The starting design is a nanobody that lies across a helix and a neighboring stretch of strands on its target, a bacterial GIY-YIG domain-containing protein.

Target sequence: MSIKLPYYVYFLQSIKHGSFYIGVTNNIERRIKEHNRGQSKSTVTKRPWELKKIEKFSSIEEAYQRERWLKRQKSRIIIEKIIEDKNNIGE

Starting nanobody: QVQLVESGGGLVRTGGSLRLSCAASGSTLSGFWTKWYRQAPGLQREWIATIYSSGIPIYASSVEGRFTGSRENEETVYLYLNNLEPEDTAVYYCEVIDLSDVRYYWGQGTQVTVSS

Modelled complex:
Amino acid sequence: MSIKLPYYVYFLQSIKHGSFYIGVTNNIERRIKEHNRGQSKSTVTKRPWELKKIEKFSSIEEAYQRERWLKRQKSRIIIEKIIEDKNNIGE
Amino acid sequence: QVQLVESGGGLVRTGGSLRLSCAASGSTLSGFWTKWYRQAPGLQREWIATIYSSGIPIYASSVEGRFTGSRENEETVYLYLNNLEPEDTAVYYCEVIDLSDVRYYWGQGTQVTVSS
Repeated sequence: MSIKLPYYVYFLQSIKHGSFYIGVTNNIERRIKEHNRGQSKSTVTKRPWELKKIEKFSSIEEAYQRERWLKRQKSRIIIEKIIEDKNNIGE
Repeated sequence: QVQLVESGGGLVRTGGSLRLSCAASGSTLSGFWTKWYRQAPGLQREWIATIYSSGIPIYASSVEGRFTGSRENEETVYLYLNNLEPEDTAVYYCEVIDLSDVRYYWGQGTQVTVSS
């Protein structure tokens, strides 16, 4: 196989609390199931989590750079704008 | 482009059942996520179920035990609504997520009305 699987930055929102969580994974479905099963310490107390958006990258390094940038902003408004910009249709 | 049509809504009495469908044209739904939401007048949209690409569902606590989601063929996801109550009255719609291409699709919704 010459094609590497992509990496994703994903955005979760807590159903009960409204807070956001940002993570990186190469397997969205597995990782979201883990969060909602309580298998991640950082997300267990605010379950359940709804997936709001994903961003696809060709390398783990690019995905981690994006994640770090997002976390450094510490801005709910920025997160909300990114989530609202689904399908990224340029006009 | 994937186009989605929800159907199966209608008027039922308390305790009744309905089967909603989210049907795709232009693609299959195998390998995609399908999420069900509902919105009653004057209220915010409420997430109620996600059917993972594997076909495994998860539910909001408000509907667990009464609603069942399943993907029974490659083009259609169903939501079975049982033991309906007036509080379940809403427009129900599906969102489909193509994880591979990072695309999101919405249907127009189907009205469910539960009378006493």

Numbering runs sequentially along each chain, with no antibody scheme. The structures and the changes in binding described here all come from computation, not from measurement.

At the helix, the binder's W33 rests against target I28, E29 and I32, and reaches strand residue L51. The binder's Y52 lies along target E29 and K33, while its W33, S53 and S54 hydrogen bond to that glutamate. Target E50 is held by the binder's K35, Y37 and W47. In CDR3, L99, V102 and Y104 cover target I28, K53, I54, K56 and K86, and E95 forms a salt bridge with that last lysine. Each mutant is built from, and compared with, the best design so far, called the incumbent.

Is K35E+R103N+Y104V predicted to be beneficial, detrimental or neutral? Detrimental, and the mutant has no reliable pose. The binder's K35 forms a salt bridge with target E50, so a glutamate there would replace attraction with repulsion. Valine is also much shorter than Y104, which reaches target K53 and K86. Binder R103 has no stable contact to lose, but the substitutions cannot be judged separately.

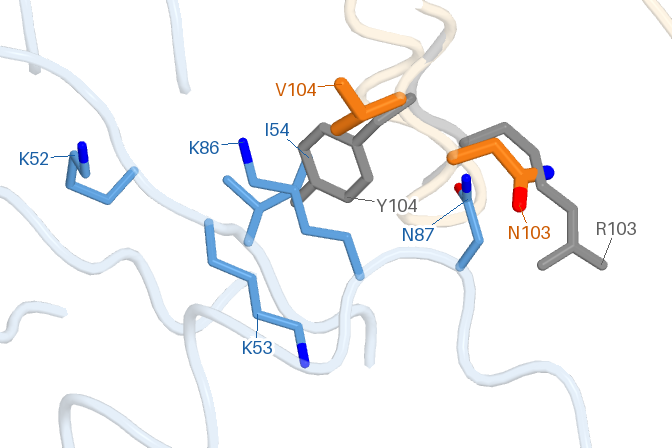
Y104V and R103N overlaid on the earlier pose near target K53, I54 and K86, with old side chains gray, new ones orange and target residues blue. In every panel, a dashed line is a polar contact in that particular model; some don't hold up in repeat predictions, and the text doesn't count them.

Would Y52R+S53Y+Y104Q likely compromise the binder's hold on the target? Yes, it is predicted to weaken greatly, with no convincing placement left. Arginine at binder position 52 would put a positive charge beside target K33, and tyrosine may be too bulky where S53 bonds to target E29. Glutamine also removes the ring lying against target K53 and K86. Any of these could contribute.

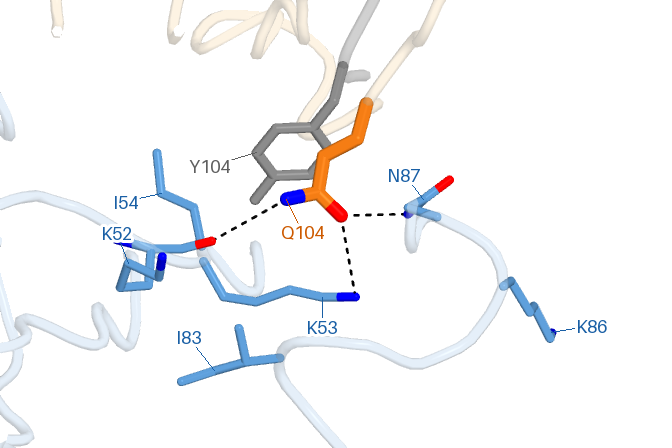
Y104Q, shown with target K53, I54 and K86.

Does K35F+Y52N+S54W+Y104Q compromise predicted binding relative to the incumbent? Yes, severely, and the pose is again uncertain. Phenylalanine cannot replace the salt bridge to target E50, tryptophan is a bulky stand-in for a serine bonded to target E29, and both tyrosines give up their rings. With so much of the interface disturbed, no single cause stands out.

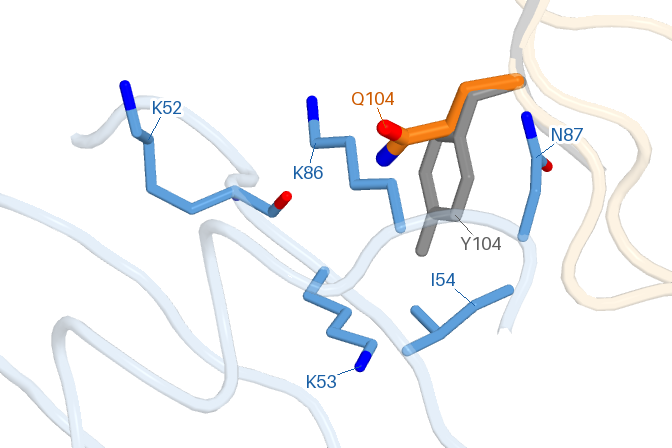
Y104Q overlaid on the earlier pose beside target K53, I54 and K86.

Which label fits the prediction for L99P: beneficial, detrimental or neutral? Beneficial, so it becomes the incumbent. The leucine lies against target I28 and I54, whereas with proline the backbone hydrogen bonds to target Y8. Elsewhere, binder I56 meets target K33 and binder W33 leaves target I32. Proline restricts the backbone, and a better-shaped CDR3 may be worth more than the lost hydrophobic contact.

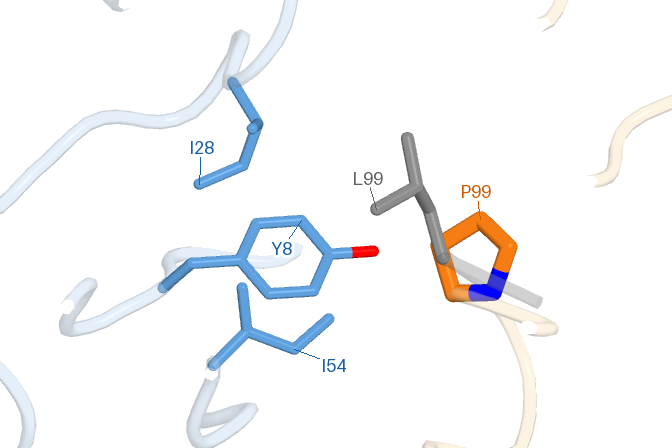
L99P among target Y8, I28 and I54.

Would W33F be expected to loosen the binder's grip? Unlikely; the modelled grip tightens, and F33 is carried forward. Phenylalanine stays against target I28, E29 and L51, giving up the tryptophan's contact with I54 and its hydrogen bond to E29. The binder's W47 and T50 gain hydrogen bonds to target E50, and its Y52 gains one to the target's L51 backbone, although the P99 bond is lost. The smaller ring may let its neighbors settle more comfortably.

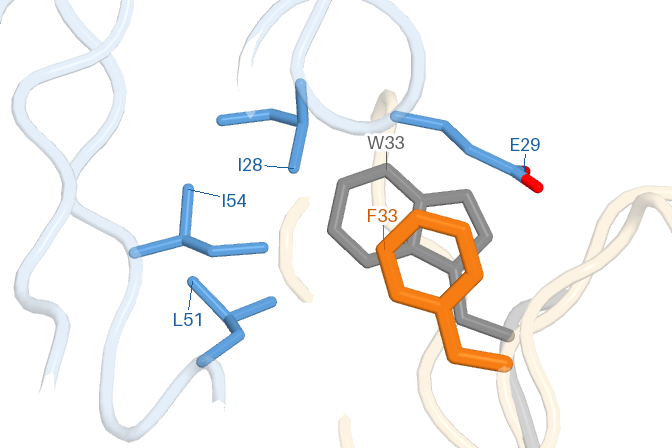
W33F beside target I28, E29, L51 and I54.

Does T50K+S54E+D101W+Y104M compromise computed binding? Yes, by a wide margin, and no dependable pose emerges. Glutamate at binder position 54 would face the like charge of target E29, while D101W removes a salt bridge to target K56. The threonine bonded to target E50 and the tyrosine against target K86, N88 and I89 also go, so the blame cannot be divided.

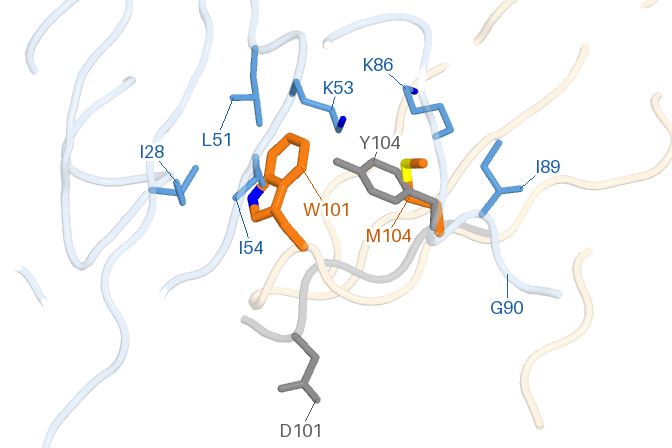
D101W and Y104M overlaid on the earlier pose near target K53, I54, K86 and I89.

Should I56D be called beneficial, detrimental or neutral? The prediction is detrimental. Aspartate keeps the isoleucine's contact with target K33 and adds a salt bridge to it, but also sits close to the negative target E29. The hydrogen bonds gained with W33F disappear, though binder Y37 now bonds to target E50. Repulsion and rearrangement may outweigh the new charge pair in this setting.

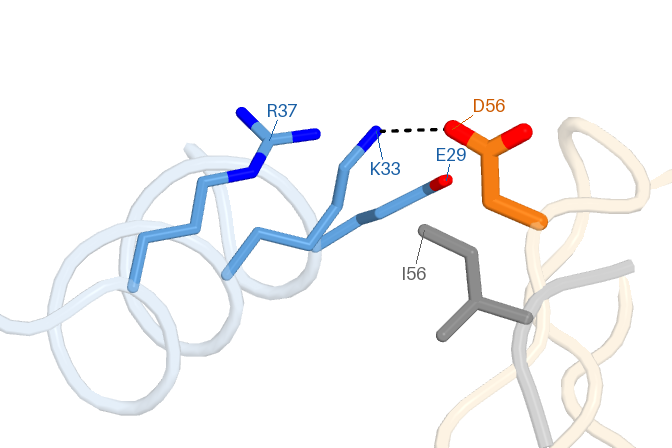
I56D with target E29, K33 and R37.

Is S100D likely to weaken the hold on the target? Yes, the predicted loss is large, and the mutant cannot be placed with confidence. In the incumbent, the backbone of binder S100 hydrogen bonds to target Y8 and K56. An aspartate near a lysine looks attractive, but these are backbone bonds, and a larger, charged side chain may disturb the loop shape they need.

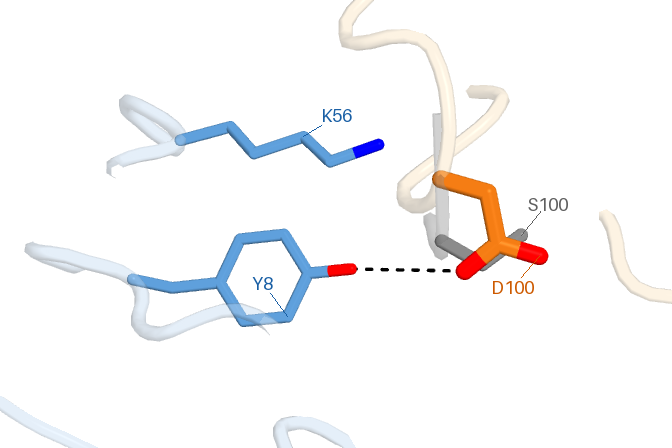
S100D next to target Y8 and K56.

Does F33G+T50K+E95P+R103Y compromise predicted binding against the incumbent? Yes, heavily, leaving no trustworthy pose. Glycine strips away the ring covering target I28 and L51, proline removes the salt bridge to target K86, and lysine replaces the threonine bonded to target E50. Lost packing and lost charge pairing are both plausible causes, though neither is tested alone.

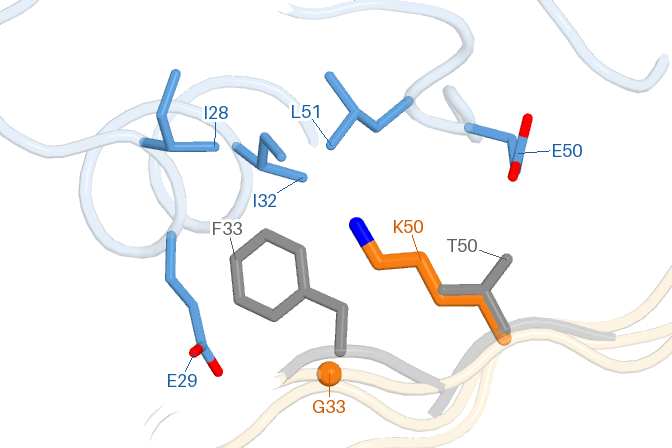
F33G and T50K overlaid on the earlier pose near target I28, E29, E50 and L51.

Does F33Y+T50N+I56L+D101F come out as beneficial, detrimental or neutral? Strongly detrimental in the prediction, with the binder's placement unresolved. Tyrosine brings a hydroxyl toward the hydrophobic target I28 and L51, and D101F gives up the salt bridge to target K56. The other substitutions reshape side chains touching target E50 and K33. Several look mild, and the old contacts do not reveal which matters.

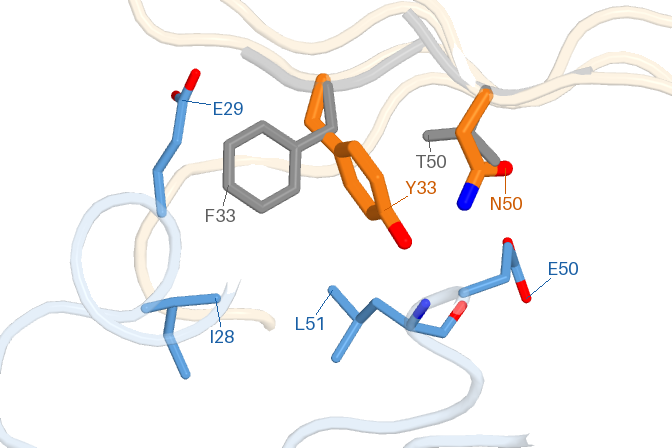
F33Y and T50N overlaid on the earlier pose beside target I28, E29, E50 and L51.

Would Y105H likely compromise the binder's hold? Yes, the modelled hold is far weaker. The tyrosine only grazes target G90, and histidine makes no lasting contact, which hardly explains so large a drop. The effect may be indirect, through CDR3: binder S100 and V102 lose target Y8, and binder D101 loses its salt bridge to target K56, although P99 regains its bond to Y8.

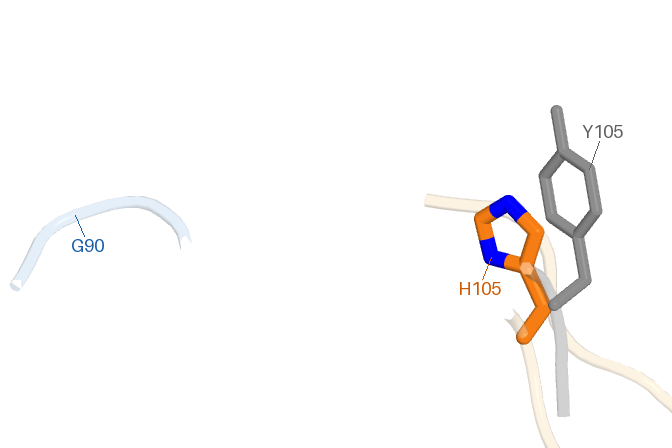
Y105H near target G90.

Does S54R compromise binding as computed? Yes, it falls below the incumbent. Serine hydrogen bonds to target E29 through both backbone and side chain, while arginine keeps only the backbone bond. Despite the opposite charges, no salt bridge forms, so the side-chain bond appears to be lost with nothing in return.

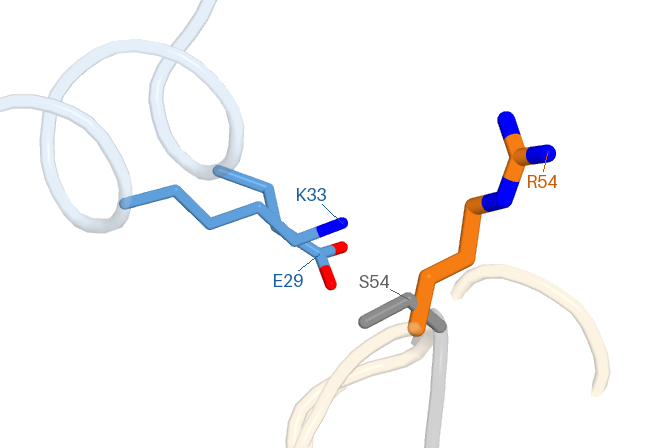
S54R with target E29 and K33.

Is F32K+Y52L+I56D+I58V expected to be beneficial, detrimental or neutral? Beneficial, and the whole set enters the incumbent. Binder L52 lies along target E29, I32 and K33, giving up the tyrosine's contacts with L51. Binder V58 touches target N36, where the isoleucine touched I15 and P48, and binder position 32 stays out of contact. The binder's I97 also gains target L51 and I54.

The binder's D56 again pairs with target K33 while sitting near E29. That substitution hurt predicted binding alone, so either its new neighbors accommodate it or their gains cover its cost.

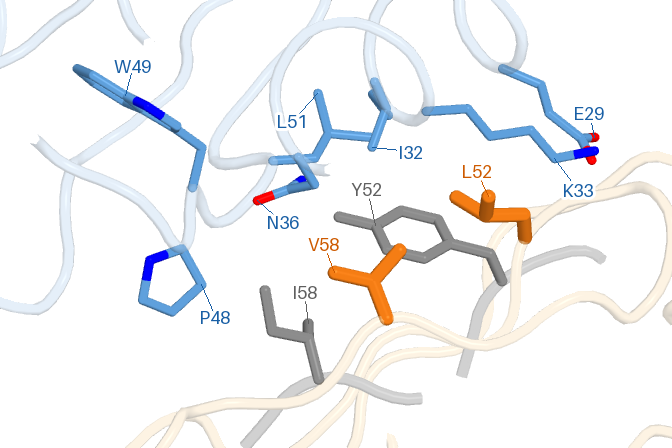
Y52L and I58V among target E29, I32, K33, N36 and P48.

Would S54R, made on this new incumbent, likely loosen the hold? Unlikely; the predicted hold stays about the same, and serine is retained. Arginine again keeps the backbone bond to target E29 and loses the side-chain bond, but this time it also rests against that glutamate. The added contact may offset the loss.

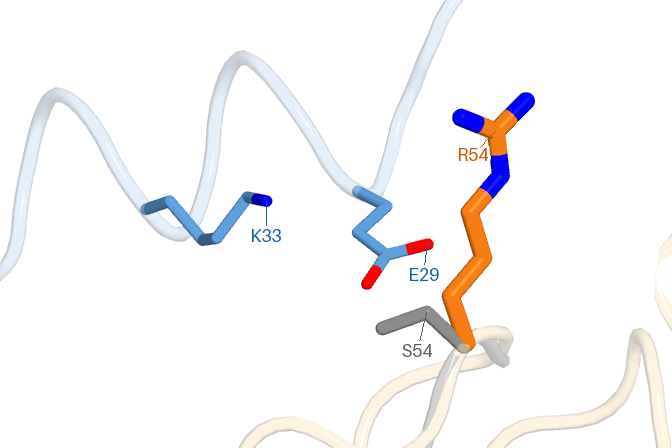
S54R beside target E29 and K33.

Does T34V+P57T+D101I compromise predicted binding? No, it is an improvement, and these substitutions are kept. None of the positions touches the target steadily before or after, since binder D101 has already lost its salt bridge. Binder D56 gains a salt bridge to target R37, while binder I97 loses target L51 and I54 and binder P99 no longer rests against target Y8. A shift in the loops could be responsible, but no one substitution can take the credit.

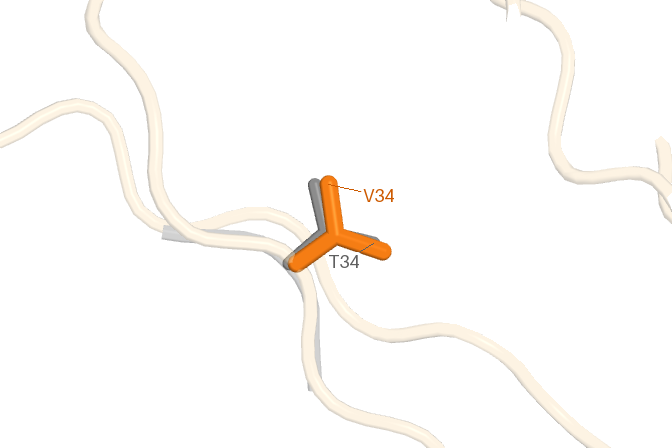
T34V, with no target residue close enough to be drawn.

Which describes L52F+S53N+Y59F+Y105F: beneficial, detrimental or neutral? About neutral in the prediction, so the incumbent stays. Binder F52 covers the same target E29, I32 and K33 as the leucine. Asparagine loses the serine's hydrogen bonds to target E29, binder position 59 still just brushes target P48, and F105 leaves target G90. Binder P99 regains its packing with target Y8, so small gains and losses may cancel.

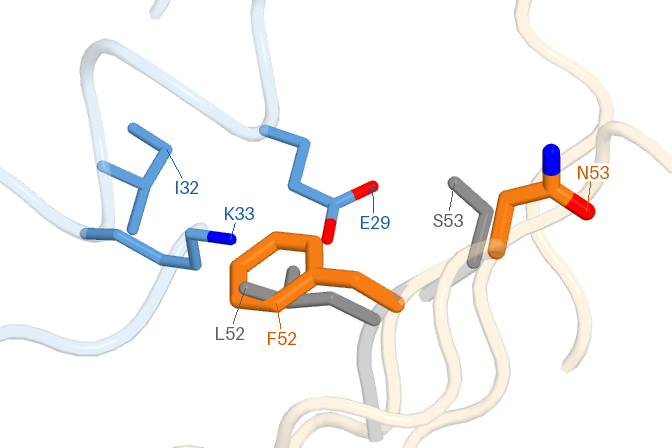
L52F and S53N with target E29, I32 and K33.

Would L52R likely compromise the hold on the target? Yes, the expected loss is large, and no credible pose remains. The leucine lies against target I32 and alongside E29 and K33. Arginine could in principle pair with the glutamate, but it would bring a positive charge onto a hydrophobic patch next to a lysine, which probably makes it a poor fit.

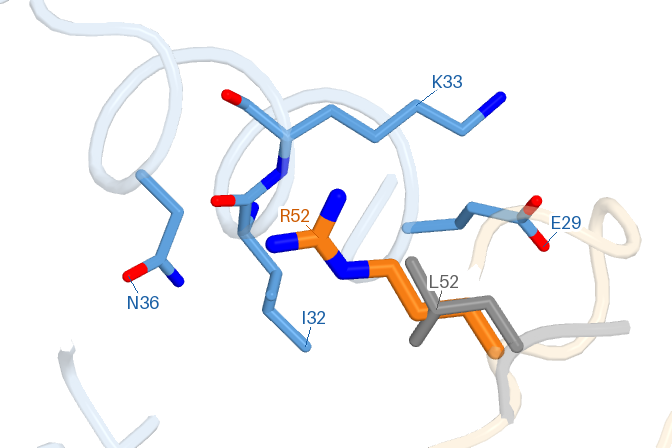
L52R overlaid on the earlier pose near target E29, I32, K33 and N36.

The best design overall carries F32K+W33F+T34V+Y52L+I56D+P57T+I58V+L99P+D101I. Its interface is modelled with confidence, and it is predicted to bind far better than the starting nanobody.

Final sequence: QVQLVESGGGLVRTGGSLRLSCAASGSTLSGKFVKWYRQAPGLQREWIATILSSGDTVYASSVEGRFTGSRENEETVYLYLNNLEPEDTAVYYCEVIDPSIVRYYWGQGTQVTVSS

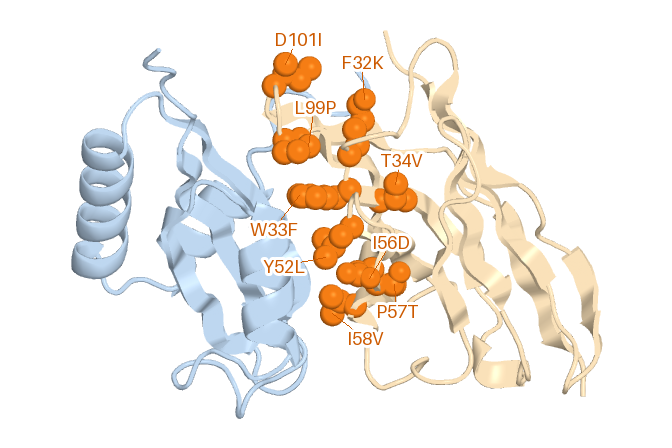
The whole final complex, with the target pale blue, the binder pale orange and side chains that differ from the start as orange spheres.

Along the target's helix, the predictions favor uncharged, largely hydrophobic cover: phenylalanine over tryptophan at binder position 33, against target I28 and L51, and leucine or perhaps phenylalanine at 52, against target I32. Serines at binder positions 53 and 54 suit target E29, though some backgrounds tolerate replacements. An aspartate at 56 can pair with target K33 and R37, but appears in improved designs only alongside other changes.

Along the strands and the target's tail, the favored designs keep binder K35, Y37 and W47 around target E50, and binder E95 opposite target K86. They have proline at 99 and serine at 100, whose backbones bond to target Y8 and K56, with binder V102 and Y104 against target I54 and its surroundings. Every mutant replacing K35, E95 or Y104 fares worse, though always with other substitutions present.

The predictions argue most directly against arginine at binder position 52, aspartate at 100 and histidine at 105. A nearby opposite charge is not reason enough to add a charged side chain here, and a residue that scarcely touches the target may still matter to the loop that does.